User: Which surface of this MoaD/ThiS family protein does my antibody Fv cover?

Target: MRVTVAVAGEDTREVEVEAGATYADLLAPLPYSAHQVSVLVDGRPVPEDAPVETDEVEVLRLVKGG

Starting Fv: VH: EVQLVESGGGLVQPGGSLRLSCAASGFTFSNYLIHWVRQAPGKGLEWVAYILPNSDLLDYADSVKGRFTISADTSKNTAYLQMNSLRAEDTAVYYCARADPNFKDGGGLQLDYWGQGTLVTVSS VL: DIQMTQSPSSLSASVGDRVTITCRASQDIIRNLAWYQQKPGKAPKLLIYSASTLQSGVPSRFSGSGSGTDFTLTISSLQPEDFATYYCQQYFTLPTTFGQGTKVEIK

Predicted starting complex, target first:
Amino acid sequence: MRVTVAVAGEDTREVEVEAGATYADLLAPLPYSAHQVSVLVDGRPVPEDAPVETDEVEVLRLVKGG
Amino acid sequence: EVQLVESGGGLVQPGGSLRLSCAASGFTFSNYLIHWVRQAPGKGLEWVAYILPNSDLLDYADSVKGRFTISADTSKNTAYLQMNSLRAEDTAVYYCARADPNFKDGGGLQLDYWGQGTLVTVSS
Amino acid sequence: DIQMTQSPSSLSASVGDRVTITCRASQDIIRNLAWYQQKPGKAPKLLIYSASTLQSGVPSRFSGSGSGTDFTLTISSLQPEDFATYYCQQYFTLPTTFGQGTKVEIK
């Protein structure tokens, strides 16, 4: 399935994932560490180990503590 | 129609505590990041904390971590900043502002609406 | 943390002048940059986001450009109501940080 990934201040990107893929799997082909981002669906955070159930996500870059 | 109104500022002694409120109207409160940004007299802007209401998504600037607590009450459309162990360097006008975490139109975490600010003075 | 450095710290200009303010990020922030206007005694007001996108209701004499580390706010024809301090902000990562500000004085 194809998922549109919106990243603040960047062009949107499309990522293909297999059925049963998690949001962590969605991030794997992207240049973001899971520790440095939060994945949002309709502006709400989702767990990285949850299955992808939408075709649109937002990626928020967060650097928590050093 | 979007409004953010801060309250709760005042004069407090070092080591004291104060709770600021940010009352929101004209938008769906729980859909937006609520930030606190402060400005010391005659100085620039410094980010303090943010929260996404009804979530675990929140963080603090290092300068306030451990002393300040951000929270939100969606039944009252209000964010709060509990400030403990206040220091002279916390003296500032405190603004709340919102950011839309939905970036579908190429936007980002810009602060599109701000309150009027509330003054906190920490002085002996 | 990402440091934002504005230049100049202050300037004086006449009504009708073209004014340019620059902002430099200490690392690549792509286009995660906003510009704010703040008048004395008032809250900041968003002018530009995503480096070059004009906020609704902002006059078209304001424009933004740049990507990466070097960004510019331009006022094409300065008006008396543009007397203010201008701040850039990066929102690429937390902590979100602001430039030190540029005070624009009209003469």

Expert: It covers a face of strands and adjoining loops. Nonpolar residues such as A6, A8, L60, L62 and V63 lie alongside acidic E10, E56 and E58 and basic R44 and R61. All structures and binding effects here are computed, and none has been checked by experiment. Binder residues carry H: or L: for the heavy or light chain, target residues have no prefix, and numbering is sequential along each chain. Each trial is compared with the baseline, the best design up to that point.

User: What does H:Y50R do?

Expert: It is predicted to bind more weakly. H:Y50 in CDR-H2 rests against L62, and the arginine variant has no reliable modeled placement. A charged group probably suits that leucine less well than an aromatic ring does.

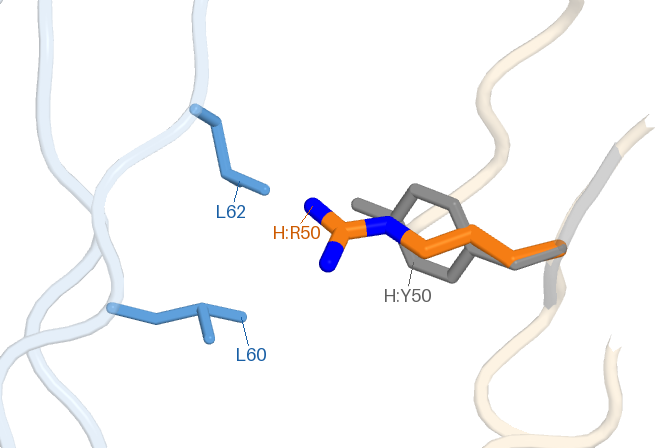
H:Y50R overlaid on the baseline pose near L60 and L62, with the old side chain gray, the new one orange and target residues blue. Each close-up shows one of several predicted models, with close polar atoms joined by dashes; the description keeps to bonds found in a majority of the models.

User: How about H:S55A, L:R31N and L:F92Y together?

Expert: Predicted affinity is lower. In the baseline, H:S55 touches P45, L:R31 forms a salt bridge with D11, and L:F92 lies against R61. Asparagine cannot keep that salt bridge, but the variant's pose is uncertain and no single mutation can be blamed.

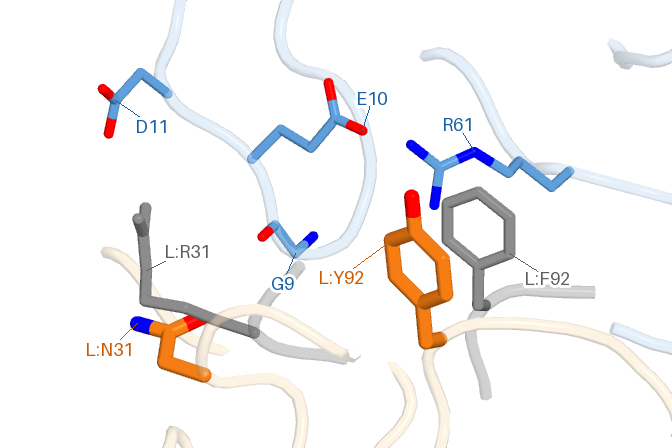
L:F92Y and L:R31N with G9, E10, D11 and R61.

User: And H:L109E?

Expert: It comes out behind in the prediction. H:L109 in CDR-H3 meets L60, leucine against leucine. The new contacts are unresolved, though putting a polar, charged group on this nonpolar spot is likely to be costly.

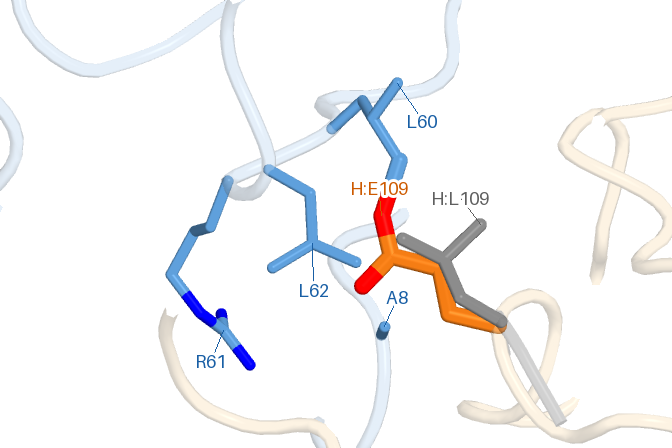
H:L109E beside A8, L60, R61 and L62.

User: What happens with H:Y50Q, H:N102D and H:G108K?

Expert: The combination is computed to be strongly unfavorable, and it yields no dependable pose. It removes the ring lying on L62 and adds charges where H:N102 grazes E58 and H:G108 grazes A8. Repulsion from E58 or crowding by the lysine could each contribute.

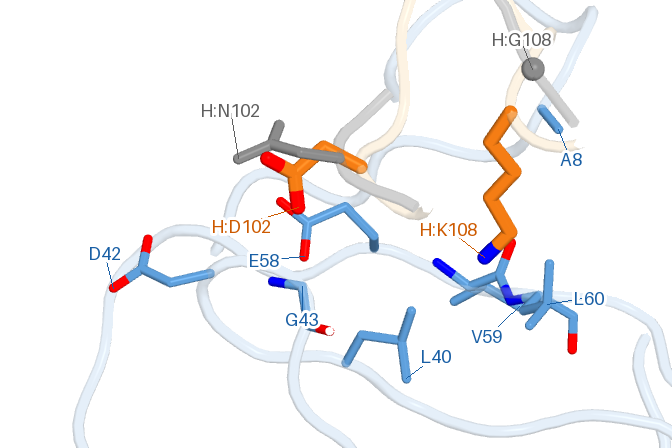
H:G108K and H:N102D overlaid on the baseline pose near A8, L40, E58 and L60.

User: What about H:K104H?

Expert: Predicted affinity is about the same, so the baseline keeps lysine. H:K104 in CDR-H3 forms salt bridges with D42 and E56. Histidine instead sits against E56 and E58 and hydrogen-bonds to E58, while L:L94 gains contact with V63. The new interactions may roughly offset the lost charge pairing.

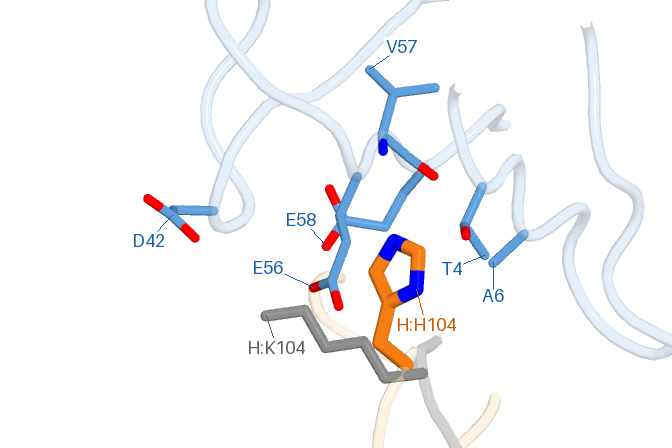
H:K104H among D42, E56 and E58.

User: How does H:Y50Q fare with H:L57I?

Expert: This pair is less likely to bind, by the model. Both original CDR-H2 side chains lean on L62, and the variant cannot be placed reliably. Each trial replacing H:Y50 has fallen behind, which suggests the ring is useful, although isoleucine's different branching may also matter here.

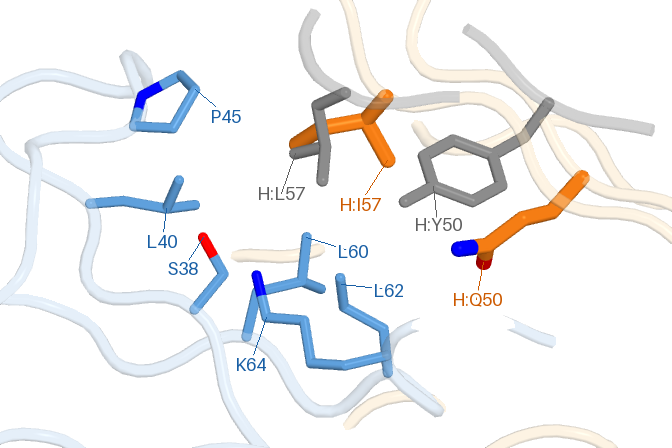
H:L57I and H:Y50Q near S38, P45, L60 and L62.

User: What do L:Q27W and L:T93V do?

Expert: This variant is predicted to bind more tightly and becomes the baseline. L:T93 in CDR-L3 touches V63, whereas valine, with a methyl in place of the hydroxyl, reaches R61 too. H:P101 also gains contact with L40. Neither L:Q27 nor L:W27 touches the target consistently, so valine offers the more direct explanation, but the trial does not separate them.

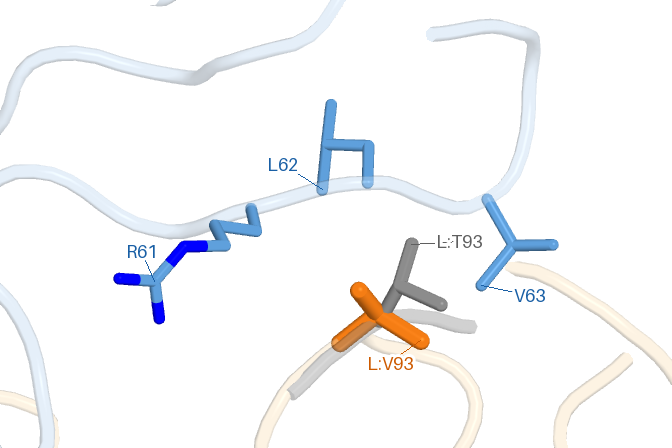
L:T93V alongside R61, L62 and V63.

User: And H:Q110D on that baseline?

Expert: Predicted affinity is lower. H:Q110 in CDR-H3 has no persistent contact with the target, and the variant's placement is uncertain, so the contacts do not explain the loss.

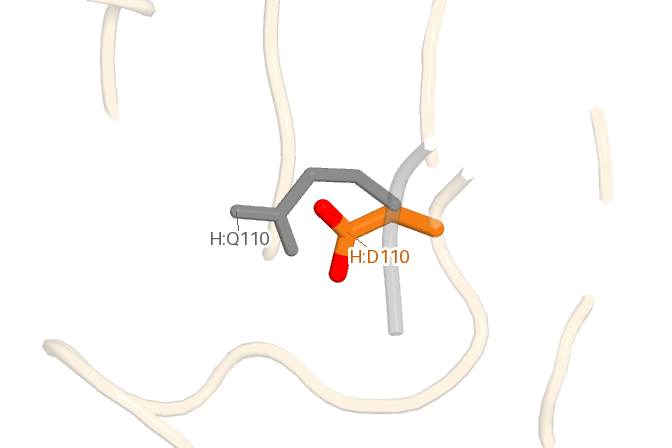
H:Q110D, with no target residue close enough to draw.

User: What about H:F103W, L:F92Y and L:P95S?

Expert: They come out far ahead in the prediction, and all are carried forward. H:F103 spreads over A6, V7, A8, E58 and L60, while tryptophan settles on A6 and E58. L:Y92 keeps the ring against R61 and adds a backbone hydrogen bond with it. L:P95 touches V63, whereas serine only brushes L62.

Elsewhere, framework residue L:I2 now meets K64, L:W27 lies against K64 and G65, and H:K104 loses packing against E56. A better fit around the target's C-terminal stretch may explain the gain, but the credit belongs to the set. L:F92Y also appears in an earlier losing combination, so its companions matter.

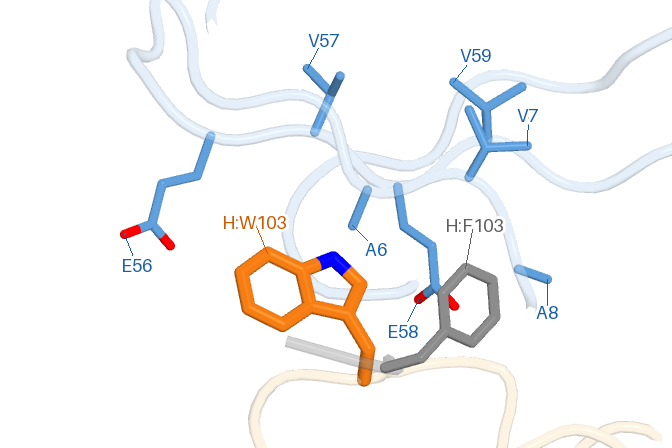
H:F103W with A6, V7, A8 and E58.

User: What does L:Y92Q do on its own?

Expert: It is predicted to bind much more weakly. Tyrosine lies against R61 and makes the backbone hydrogen bond, while the glutamine variant finds no convincing pose. A flexible amide probably cannot replace the broad, flat surface that a ring offers arginine.

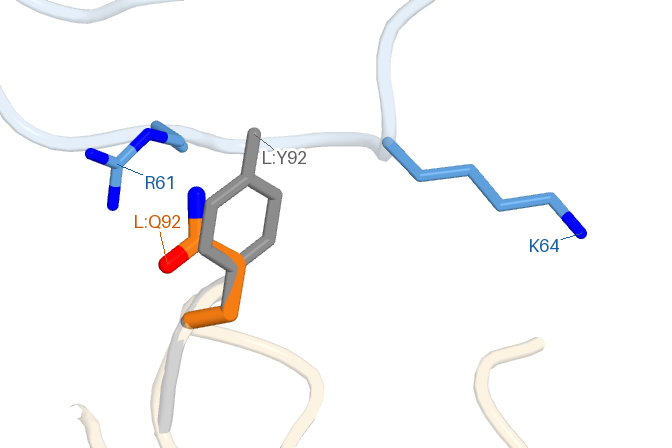
L:Y92Q overlaid on the baseline pose beside R61 and K64.

User: And L:Y92R?

Expert: Predicted affinity is far lower. Arginine still touches R61, hydrogen-bonds to the A8 backbone and forms a salt bridge with E10, and H:N102 gains contacts with G43 and E58. However, the backbone hydrogen bond with R61 is gone, and a positive charge now sits next to R61's own. Repulsion and loss of the ring apparently outweigh the added contacts.

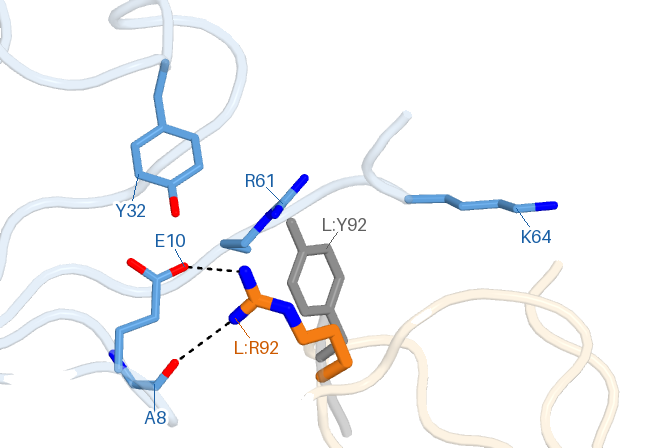
L:Y92R among A8, E10, Y32, R61 and K64.

User: How do H:P101K and L:N32H fare?

Expert: They come out far behind in the prediction. H:P101 rests on L40, whereas lysine meets G43. L:N32 in CDR-L1 only skims A8, G9 and R61; histidine presses on G9 and hydrogen-bonds to R61, but L:I30 loses its contact with E10. Losing proline's rigid, nonpolar ring or displacing CDR-L1 could be responsible.

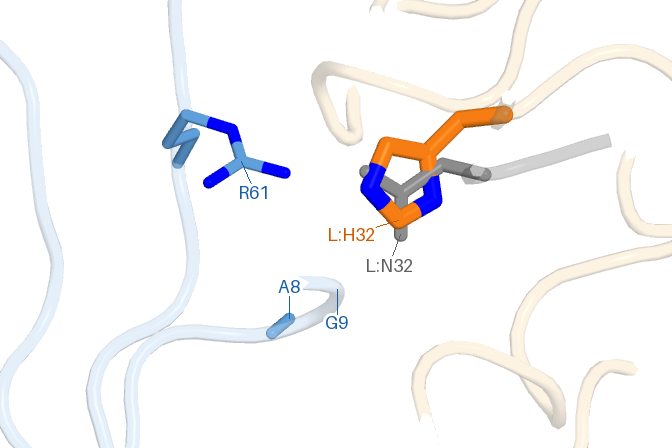
L:N32H next to A8, G9 and R61.

User: What about H:L52Y with H:L109N?

Expert: The pair is computed to be strongly unfavorable. H:L52 lies against R44 and P45. Tyrosine keeps P45 and hydrogen-bonds to the G43 backbone, but gives up R44. H:N109 hardly reaches L60, which the leucine covers. Together with H:L109E, this suggests that L60 needs a nonpolar partner, though H:L52Y may share the blame.

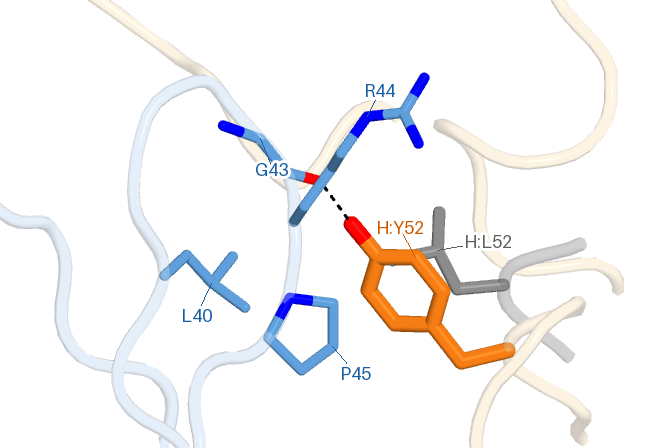
H:L52Y near L40, G43, R44 and P45.

User: What happens with L:N32E and L:Y92E?

Expert: The variant is much less likely to bind, by the model, and has no trustworthy pose. Both positions border R61, L:N32 loosely and L:Y92 closely, so glutamates might seem complementary. But the aromatic ring is lost again, and nearby E10 may repel the added negative charges.

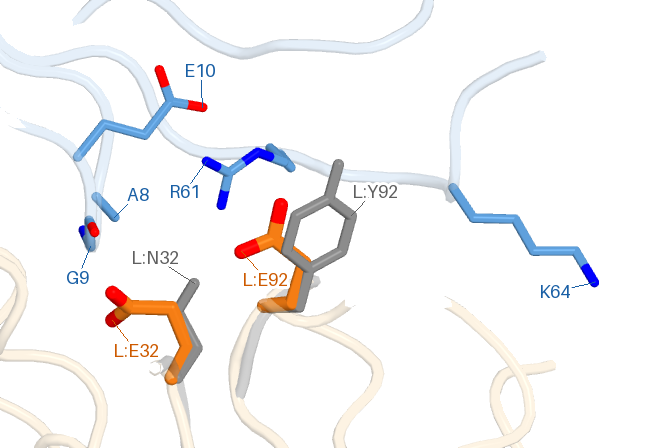
L:Y92E and L:N32E overlaid on the baseline pose near A8, G9, E10 and R61.

User: And H:D100R?

Expert: Predicted affinity is higher, and the mutation joins the baseline. Neither aspartate nor arginine makes lasting contact with the target, although nearby H:N102 now rests against E58. Direct contacts do not explain the gain. It may reflect a shift in CDR-H3 or a better charge match with the acidic patch around E56 and E58.

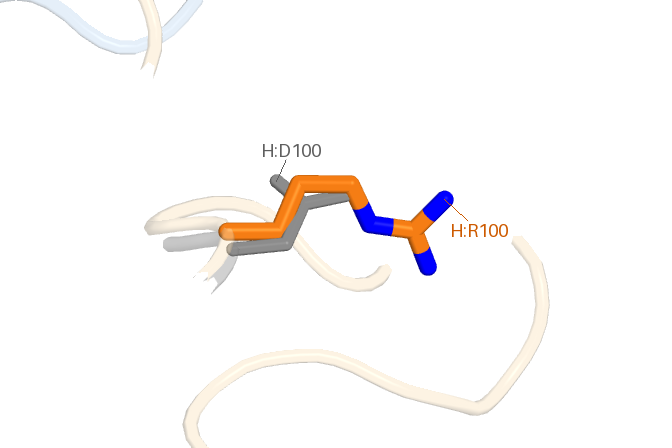
H:D100R, with no target residue within drawing range.

User: What do H:K104R and L:L94R do?

Expert: Together they are predicted to bind much more weakly. In the baseline, H:K104 touches E56 and forms a salt bridge with it, while L:L94 nestles against L60 and L62 and makes a backbone-to-backbone hydrogen bond with R61. The variant's contacts cannot be assigned. H:K104R preserves charge, so the arginine placed among leucines is the likelier cause, though it is not tested alone.

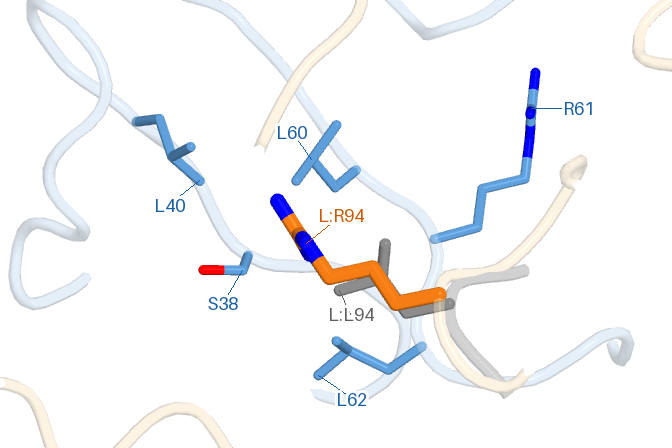
L:L94R overlaid on the baseline pose near S38, L40, L60, R61 and L62.

User: How about H:P101G, H:N102T and L:V93I?

Expert: Predicted affinity is far lower, with no settled pose. H:P101 sits on L40, H:N102 on E58, and L:V93 along R61, L62, V63 and K64. Glycine may loosen CDR-H3, threonine may fit E58 poorly, or isoleucine may overfill a snug site; the trial cannot distinguish these.

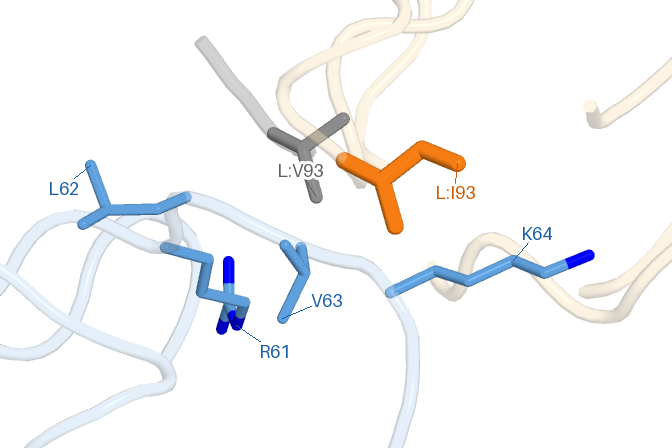
L:V93I overlaid on the baseline pose along R61, L62, V63 and K64.

User: Which design is best overall?

Expert: The one carrying H:D100R, H:F103W, L:Q27W, L:F92Y, L:T93V and L:P95S. It is predicted to bind much more tightly than the starting Fv, and its interface is modeled with confidence.

Final Fv: VH: EVQLVESGGGLVQPGGSLRLSCAASGFTFSNYLIHWVRQAPGKGLEWVAYILPNSDLLDYADSVKGRFTISADTSKNTAYLQMNSLRAEDTAVYYCARARPNWKDGGGLQLDYWGQGTLVTVSS VL: DIQMTQSPSSLSASVGDRVTITCRASWDIIRNLAWYQQKPGKAPKLLIYSASTLQSGVPSRFSGSGSGTDFTLTISSLQPEDFATYYCQQYYVLSTTFGQGTKVEIK

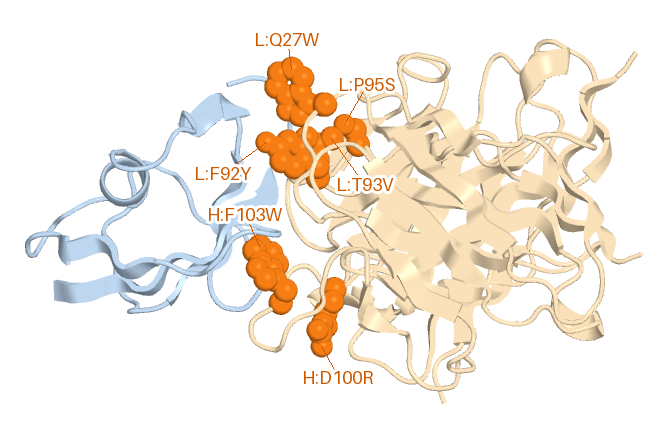
The final complex, with the target pale blue, the binder pale orange and side chains that differ from the start as orange spheres.

User: What does this target want from a binder?

Expert: The predictions favor close packing along L60 to G65. That means an aromatic ring at L:Y92 against R61, compact nonpolar L:V93 beside it, and leucines at L:L94 and H:L109 against L60. Backbone hydrogen bonds tie CDR-L3 to R61, while L:I2 and L:W27 extend the interface to K64.

Across the strands, the favored design puts H:P101 on L40, large aromatic H:W103 on A6 and E58, and H:N102 on E58. H:K104 pairs with E56, though histidine does about as well in the starting design, and arginine is preferred to aspartate at H:R100, just off the interface. CDR-H2 holds R44 through backbone hydrogen bonds, with H:L52 covering R44 and P45.

The predictions disfavor charged or strongly polar replacements facing L60 and L62, and trading the ring beside R61 for a polar or charged side chain, even one that adds a salt bridge. They also argue for keeping H:Y50 and H:Q110. Preferences at positions changed only in combination remain the least certain.